Q: What is the target?

A: It is the endoribonuclease YbeY from a Cellvibrionales bacterium, or possibly one domain of it. The binder is a 66-residue miniprotein. Both the complexes and the binding outcomes discussed here come from computation, with nothing measured.

Q: These are the starting sequences.

Target: MRLHLTVDRQHSINYLPTDELLQQWANSAYANHDEKITAEAALLIVDQATITQFNRDYRRQDKATNVLSFPANLSAIDGIIQLGDIIACAPIIHAEAEQQHKSINAHWAHMMIHSTLHLQNFDHSDTKEAQTMEALEISLLEQFGFRNPYLIAD

Starting binder: MLTEEERKEFERLMNITLDKMRKGRAGFGKPLIELMDFADKYLTPEEKEKVFKIISEELKKYKYYN

The predicted pose of the binder on its target:
């Protein structure tokens, strides 16, 4: 793997994908072409109270969020680049999977790919950026056998 | 009032968290969550507000996504 994801948990949660799956999905989204560089990232899985406290204290977004990605924006040191931190709210991700009629694994895979692209400063703030980022997410999810998450049921 | 052990832990969490944030280093999330849990358990509302204000000012320097 060219991206090494450290996974940590605030609390025991009834169901999560394995750390191996989380790492595999995140690694698929690592886009660096330089084979001499490896990347590191941190995933912290938290409850809703904790992520709500983050949102309230910083007031950058008015809505609940499933993940927050904080790119470090550092250069590589000794062939290793620190990509940044992902903070993911497992209860929200699980509730969204249920509401959207998706498997837990399908939604987690999307969150991991989405967040890892954000750590590399992919964005979806305008239409062209959104189309580029979404196309990459769809392609990567398809490789794992997951459906396009941006389709509305006919 | 914090015990000696609690005060040392608070200083450790503050120092690790702020150092990582100020240097732009990955891995600030875990010590930050631990610091927030400490503040909820041991600090007065006034002390907690001061801590969160310091952290909020550092996080404003980060671009973040959801």
């Amino acid at each position: 793997m060219r991206l090494h994801l450290t996974v940590d948990r605030q609390h025991s949660i009834n169901y999560l994908p394995t750390d191996e799956l989380l790492q595999q999905w995140a690694n698929s989204a690592y886009a660096n072409h330089d084979e001499k560089i490896t990347a590191e990232a941190a995933l912290l899985i938290v409850d809703q109270a904790t992520i709500t406290q983050f949102n309230r204290d910083y007031r950058r977004q008015d809505k609940a969020t499933n993940v927050l990605s904080f790119p470090a924006n550092l250069s590589a040191i000794d062939g290793i680049i620190q990509l940044g931190d992902i903070i993911a709210c497992a209860p929200i991700i699980h509730a969204e999977a249920e509401q959207q009629h998706k498997s837990i694994n399908a939604h987690w895979a999307h969150m991991m790919i989405h967040s890892t692209l954000h750590l590399q400063n992919f964005d979806h703030s305008d239409t062209k950026e959104a189309q580029t980022m979404e196309a990459l997410e769809i392609s990567l999810l398809e490789q794992f056998g997951f459906r396009n998450p941006y389709l509305i049921a006919d | 009032m914090l015990t000696e052990e609690e005060r040392k832990e608070f200083e450790r969490l503050m120092n690790i968290t702020l150092d990582k944030m100020r240097k732009g280093r990955a891995g600030f999330g875990k010590p930050l969550i631990e610091l927030m849990d400490f503040a909820d358990k041991y600090l007065t509302p006034e002390e907690k507000e001061k801590v969160f204000k310091i952290i909020s000012e550092e996080l404003k320097k980060y671009k973040y996504y959801n």

Where is the site?

A: It spans a target helix bearing Phe54 and Tyr58, strands carrying Leu44, Phe70, Asp85 and Ile87, and a patch around His118 and Asp123. The binder meets it with its second and third helices, the loop before the second, and its tail. Each variant is compared with the template, the best design so far, which is initially the starting binder.

Q: What does L32V do in the binder's second helix?

A: Predicted binding stays about the same. Valine is shorter than leucine but still rests against target Phe54, and binder Ala26 adds a backbone hydrogen bond to target Gln82. Either hydrophobic side chain seems adequate, and the template keeps Leu32.

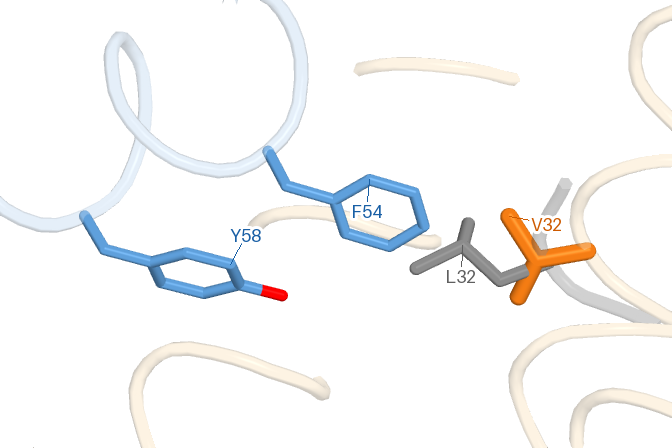
L32V near target Phe54 and Tyr58, with the old side chain in gray, the new one in orange and target residues in blue. Throughout, dashed lines are the polar contacts of just the one model drawn; the text follows the consensus of the predictions, so the two can differ.

Q: And I33V, next door?

A: This variant is predicted to bind about as well as the template. Binder Ile33 touches target Gln10, Leu44 and Thr50, while valine, a carbon shorter, reaches only Leu44. The lost contacts apparently count for little here. The substitution is not carried forward.

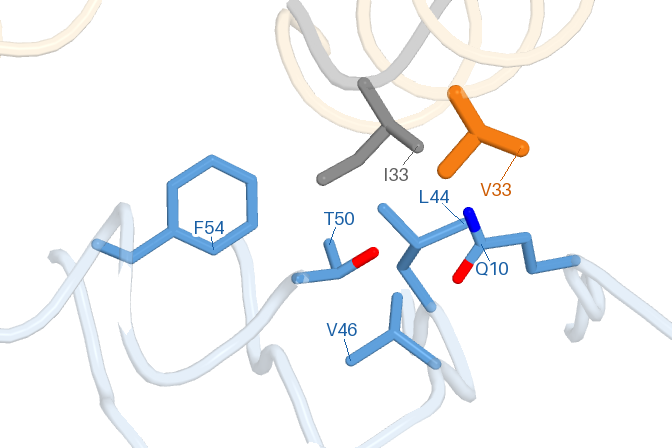
I33V with target Gln10, Leu44 and Thr50.

Q: What about I55A, in the third helix?

A: It makes no real difference to predicted binding. Binder Ile55 lies against target Tyr58, and alanine is too short to hold any lasting contact. That suggests this bit of packing is dispensable, though the template stays as it is.

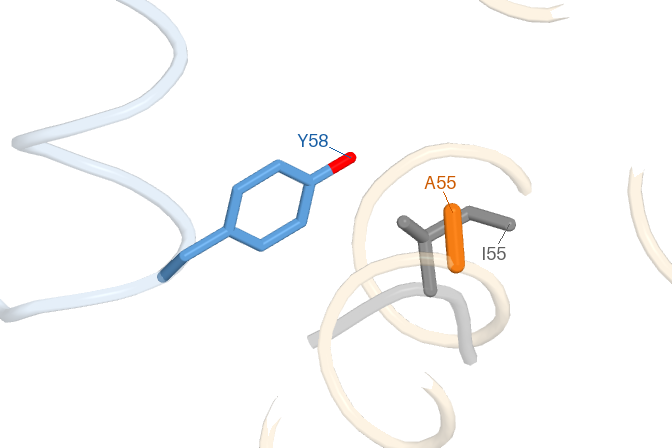
I55A beside target Tyr58.

Q: How does K60R fare, farther along that helix?

A: The prediction is essentially unchanged. Binder Lys60 has no stable partner on the target, and arginine, also positive, only grazes target Asp57 and Tyr58. Elsewhere, binder Lys30 loses its salt bridge to target Asp8 at no evident net cost. Lys60 remains.

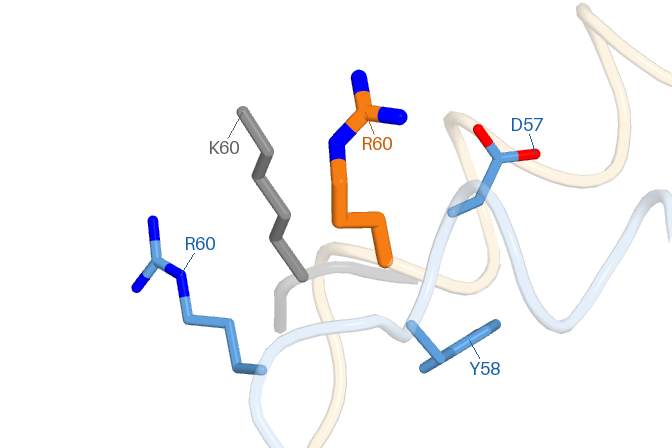
K60R near target Asp57, Tyr58 and Arg60.

Q: What happens with L59M, in the same helix?

A: The variant is predicted to bind much like the template, so it is set aside. Binder Leu59 nestles among target Phe54, Tyr58 and Phe70. Methionine keeps both phenylalanines and loses the tyrosine. A flexible hydrophobic chain of similar volume appears to be an acceptable substitute among these rings.

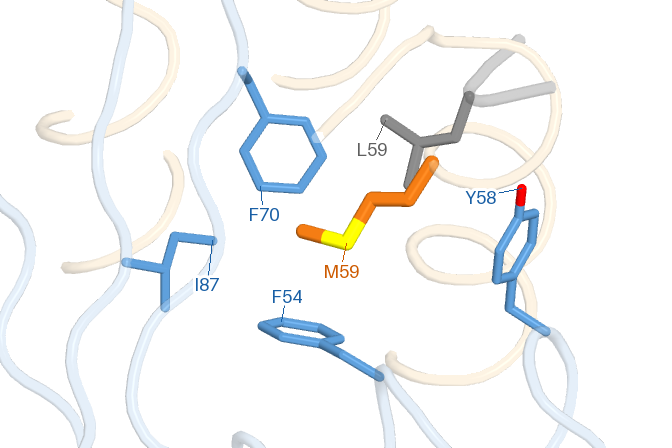
L59M among target Phe54, Tyr58 and Phe70.

Q: And G27H, in the loop before the second helix?

A: Predicted binding holds level. The backbone hydrogen bond from binder Gly27 to target Asp85 survives, and the histidine also leans on target Ala41 and Ala42 and hydrogen-bonds to Gln82. Binder Lys60 now meets target Asp57 too. The contacts don't explain why these additions bring no gain, and the template keeps glycine.

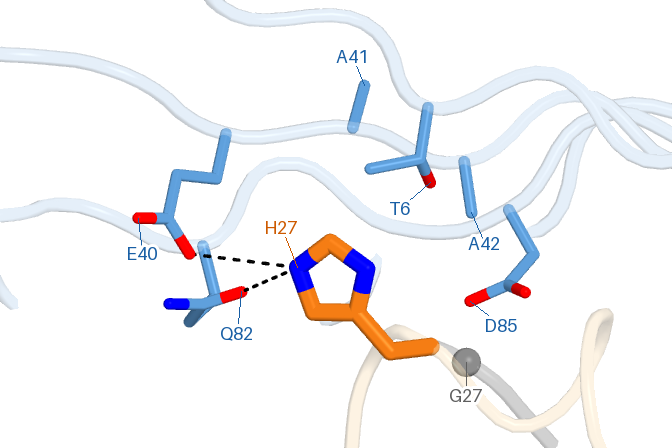
G27H with target Ala41, Ala42, Gln82 and Asp85.

Q: What does D37E do in the second helix?

A: It is predicted to bind neither better nor worse. Binder Asp37 just brushes target Gln10, and the longer glutamate brushes Arg9 as well, without forming a salt bridge. Binder Tyr64 gains contact with target Tyr58. Position 37 looks peripheral, and aspartate stays.

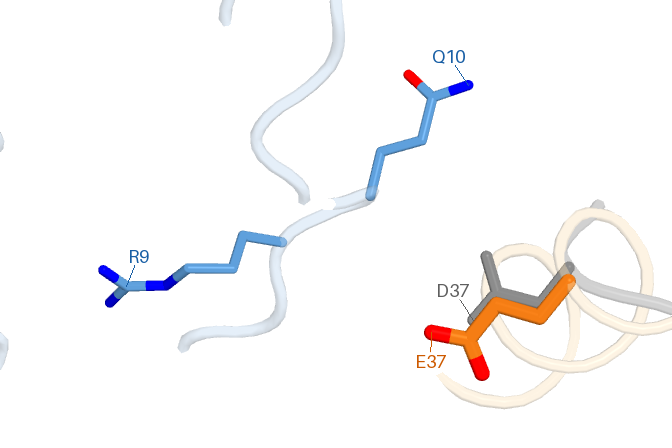
D37E near target Arg9 and Gln10, with the old binder laid onto the new pose.

Q: How about S56P, in the third helix?

A: No appreciable change is predicted. Binder Ser56 hardly reaches target Tyr58, whereas proline sits against it. Proline also lacks the amide hydrogen that helical hydrogen bonding uses, so a cost to the helix might offset the closer contact. The template is unchanged.

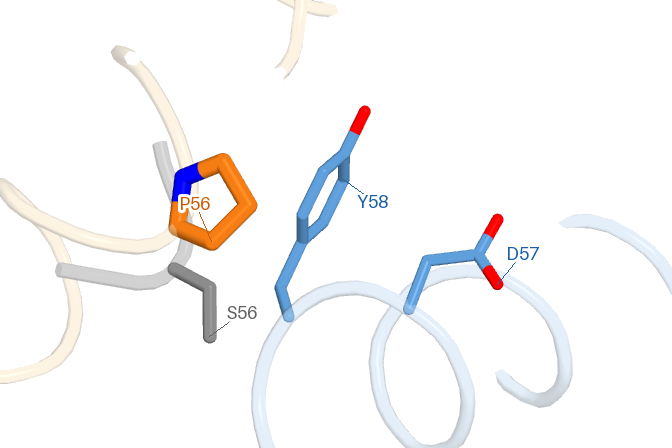
S56P beside target Asp57 and Tyr58.

Q: What comes of A26R, back in the loop?

A: Predicted binding is again comparable. Binder Ala26 touches target Gln82 and Gly84, and arginine keeps only Gln82. Binder Gly27 and Phe28 lose their backbone hydrogen bonds to target Asp85, and Phe28 leaves target Phe70. Farther off, binder Asp37 gains a hydrogen bond to target His11, while binder Asp40 nears the like-charged target Asp47. Gains and losses may cancel, and alanine is retained.

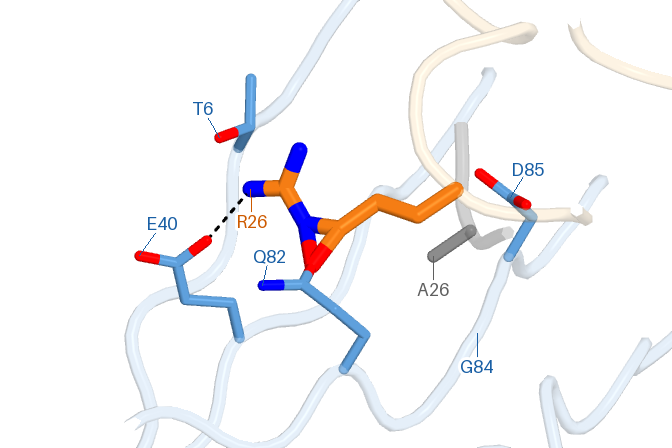
A26R with target Gln82, Gly84 and Asp85.

Q: And N66D, at the end of the tail?

A: The variant and the template are predicted to bind about equally. The backbone hydrogen bond at binder position 66 shifts from target His114 to His118. Since this contact uses the main chain, the side chain's new charge may matter little. Asn66 stays.

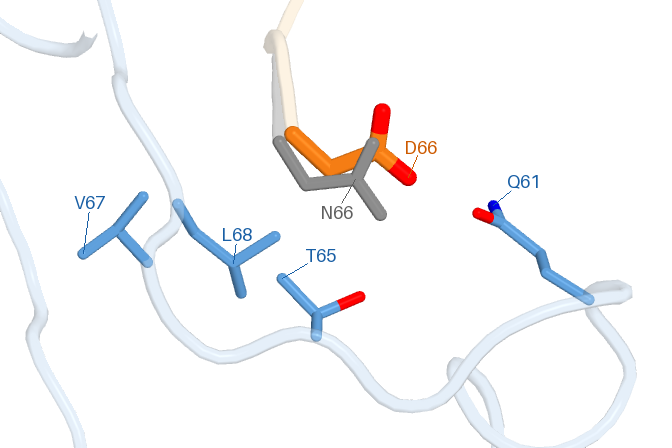
N66D near target Gln61, Thr65, Val67 and Leu68.

Q: What does G29A do, near the start of the second helix?

A: It is predicted to bind far better and becomes the template. Binder Gly29 offers only a backbone hydrogen bond to target Asp85. Alanine preserves that bond and sets its methyl group against target Leu44, Asp85 and Ile87. It probably fills a small hydrophobic gap, and it favors a helix more than glycine does.

Elsewhere, binder Ala26 gains a backbone hydrogen bond to target Gln82, binder Leu32 reaches target Tyr58, and binder Tyr64 hydrogen-bonds to target Arg59. Binder Ile33 lets go of target Gln10.

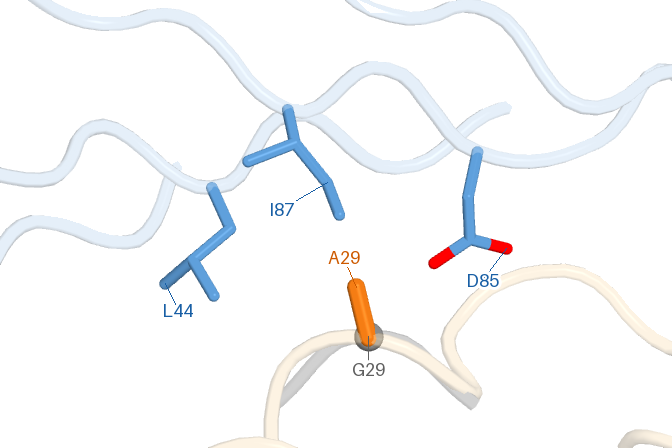
G29A with target Leu44, Asp85 and Ile87.

Q: With Ala29 in place, what about F52I in the third helix?

A: This one is predicted to bind better, so Ile52 joins Ala29 in the template. Phenylalanine and isoleucine both lie on target Asp57 and Tyr58, so their partners alone don't explain the gain. The more compact side chain may fit that surface more comfortably. A new hydrogen bond from binder Asn66 to target Arg59 could also contribute.

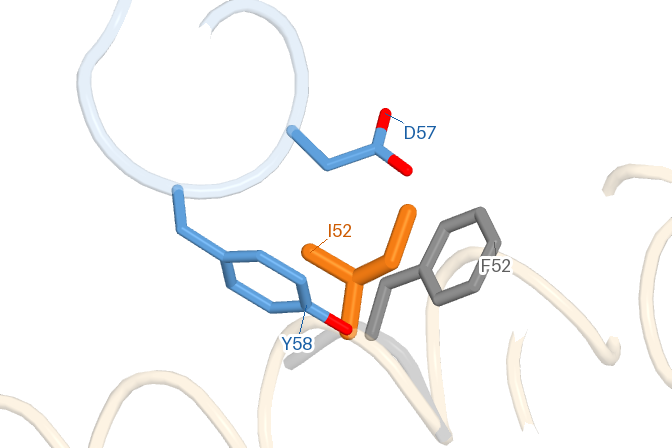
F52I beside target Asp57 and Tyr58.

Q: How does L59Y fare on that template?

A: It is predicted to bind far worse, and leucine stays. In this template, binder Leu59 contacts target Tyr58 and Phe70. Tyrosine touches both, plus target Phe54 and Arg59, yet the wider reach doesn't help. Given that methionine is tolerated in the starting binder, the likely trouble is the rigid, bulky ring or its polar hydroxyl.

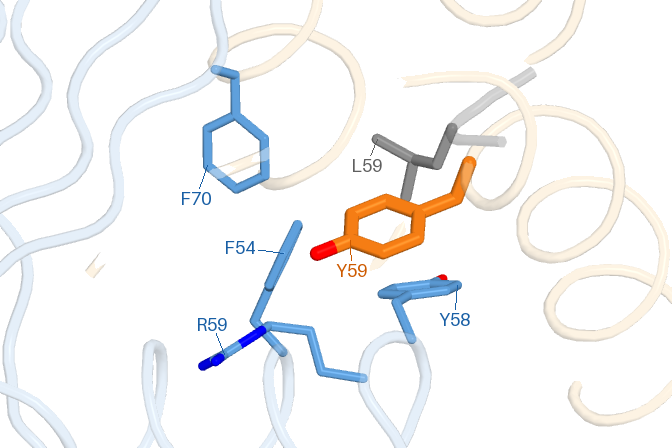
L59Y among target Phe54, Tyr58, Arg59 and Phe70.

Q: And F28M, at the start of the second helix?

A: The variant is predicted to bind better and takes over as the template, carrying Ala29 and Ile52 with it. Binder Phe28 presses on target Phe70 and Asp85. Methionine keeps the Phe70 contact and the backbone hydrogen bond to Asp85, but no longer packs against that acidic residue.

Its flexibility may let the neighboring loop settle differently. Binder Gly24 gains a main-chain hydrogen bond with target Asn73, and binder Ile33 reaches target Ile87. Binder Ala26 gives up target Ala41 and Gly84, and trades its hydrogen bond to Gln82 for simple contact.

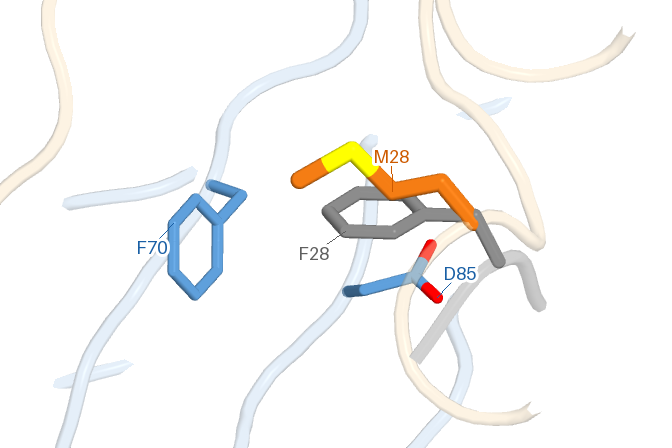
F28M with target Phe70 and Asp85.

Q: What does G24N do in that loop?

A: With asparagine there, the design is predicted to bind worse. The main-chain hydrogen bond between binder Gly24 and target Asn73 disappears, and the new residue only skims target Ala72, Asn73 and Leu74. Binder Tyr62 also loses its hydrogen bond and packing with Asn73, meeting target Phe70 instead. New hydrogen bonds from the binder's tail to target Arg59 and His114 don't appear to compensate. Glycine probably allows the loop its close approach, and it is kept.

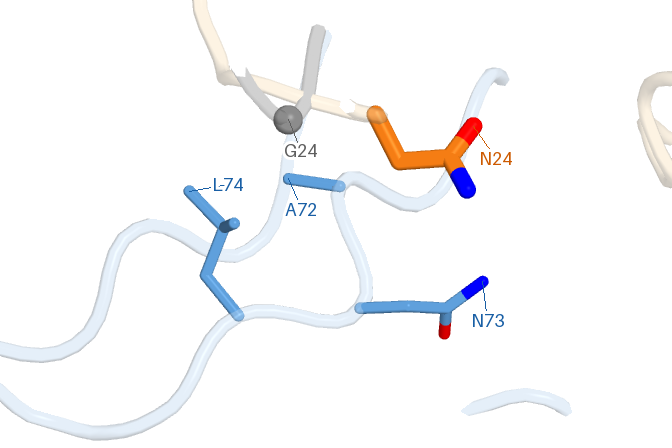
G24N near target Ala72, Asn73 and Leu74.

Q: What about L59F, in the third helix?

A: Like the tyrosine variant, it is predicted to bind far worse, so the template retains Leu59. Phenylalanine meets the same target residues as leucine does here: Phe54, Tyr58 and Phe70. Elsewhere, binder Gly24 loses its bond to target Asn73, binder Ile33 leaves target Ile87, and binder Met36 leaves target Thr50, although binder Asp40 gains a hydrogen bond to target Gln53.

Phenylalanine has no hydroxyl, which points to the ring as the shared problem. It may wedge the surfaces apart where leucine or methionine can fit.

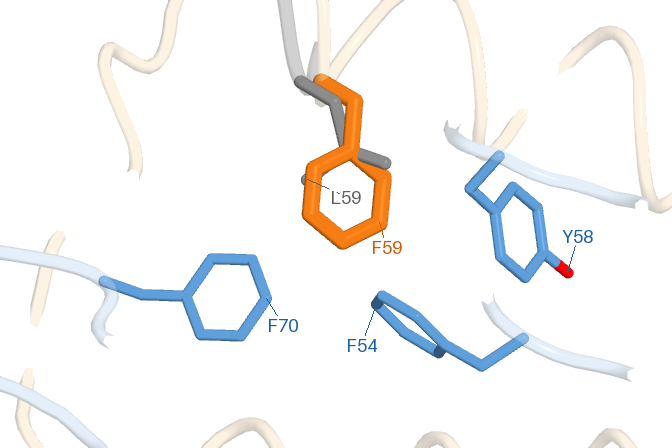
L59F among target Phe54, Tyr58 and Phe70.

Q: And A29S, in the second helix?

A: It is predicted to bind worse and is not adopted. Serine keeps alanine's backbone hydrogen bond to target Asp85 and its packing on Asp85 and Ile87, and adds contact with target Leu44 and a side-chain hydrogen bond to Asp85. The binder's tail gains hydrogen bonds to target Arg59 and His114. However, binder Gly24 and Tyr62 lose theirs to target Asn73, and binder Ile33 slips off target Ile87.

A hydroxyl probably suits this partly hydrophobic recess less well than a plain methyl, and serine is also a weaker helix former.

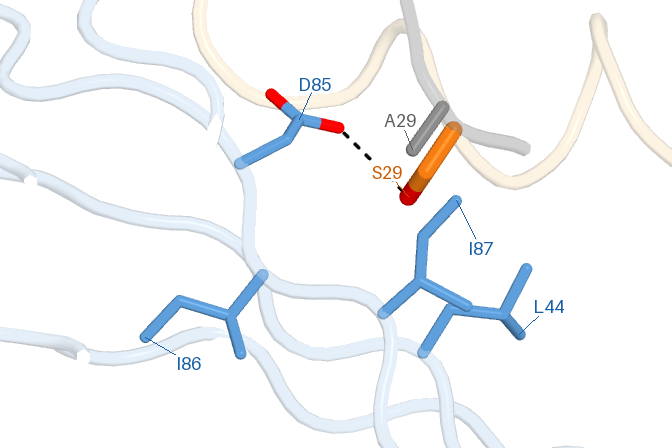
A29S with target Leu44, Asp85 and Ile87.

Q: Which design is best overall?

A: It is the one combining G29A, F52I and F28M, which is predicted to bind far better than the starting binder and has a confidently modeled interface.

Final binder: MLTEEERKEFERLMNITLDKMRKGRAGMAKPLIELMDFADKYLTPEEKEKVIKIISEELKKYKYYN

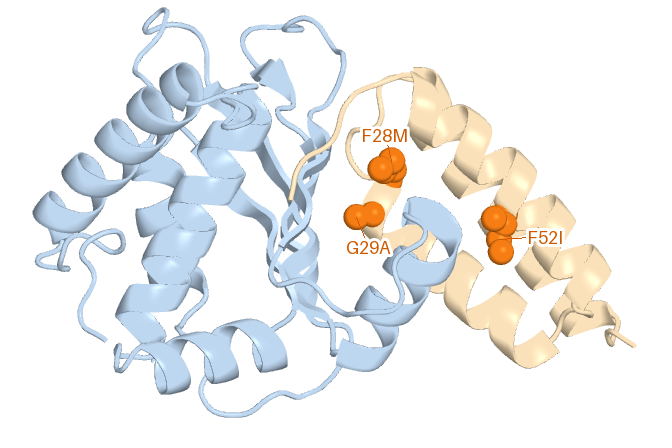
The whole final complex, with the target in pale blue, the binder in pale orange and side chains that differ from the start as orange spheres.

Q: What does this target want from a binder?

A: The predictions favor a close fit around target Asp85, which takes backbone hydrogen bonds from binder residues 27 to 29. Position 29 does best with alanine's small, nonpolar side chain, ahead of glycine or serine. Flexible methionine is preferred to phenylalanine at 28, and glycine to asparagine at 24, beside target Asn73.

Along the target's aromatic face, they favor aliphatic side chains: isoleucine over phenylalanine at binder position 52, and leucine at 59, with methionine tolerated in the starting binder. Binder Leu32, Ile33 and Met36 extend the hydrophobic surface, though 32 and 33 each accept valine in that same background.

The modeled interface also includes salt bridges from binder Lys30 and Lys63 to target Asp8 and Asp123, and binder Tyr65 hydrogen-bonding to target Ser69 and Asn121, but no variant substitutes those positions. The predictions argue against aromatic rings at 59, a hydroxyl at 29, and assuming that extra contacts make a better fit.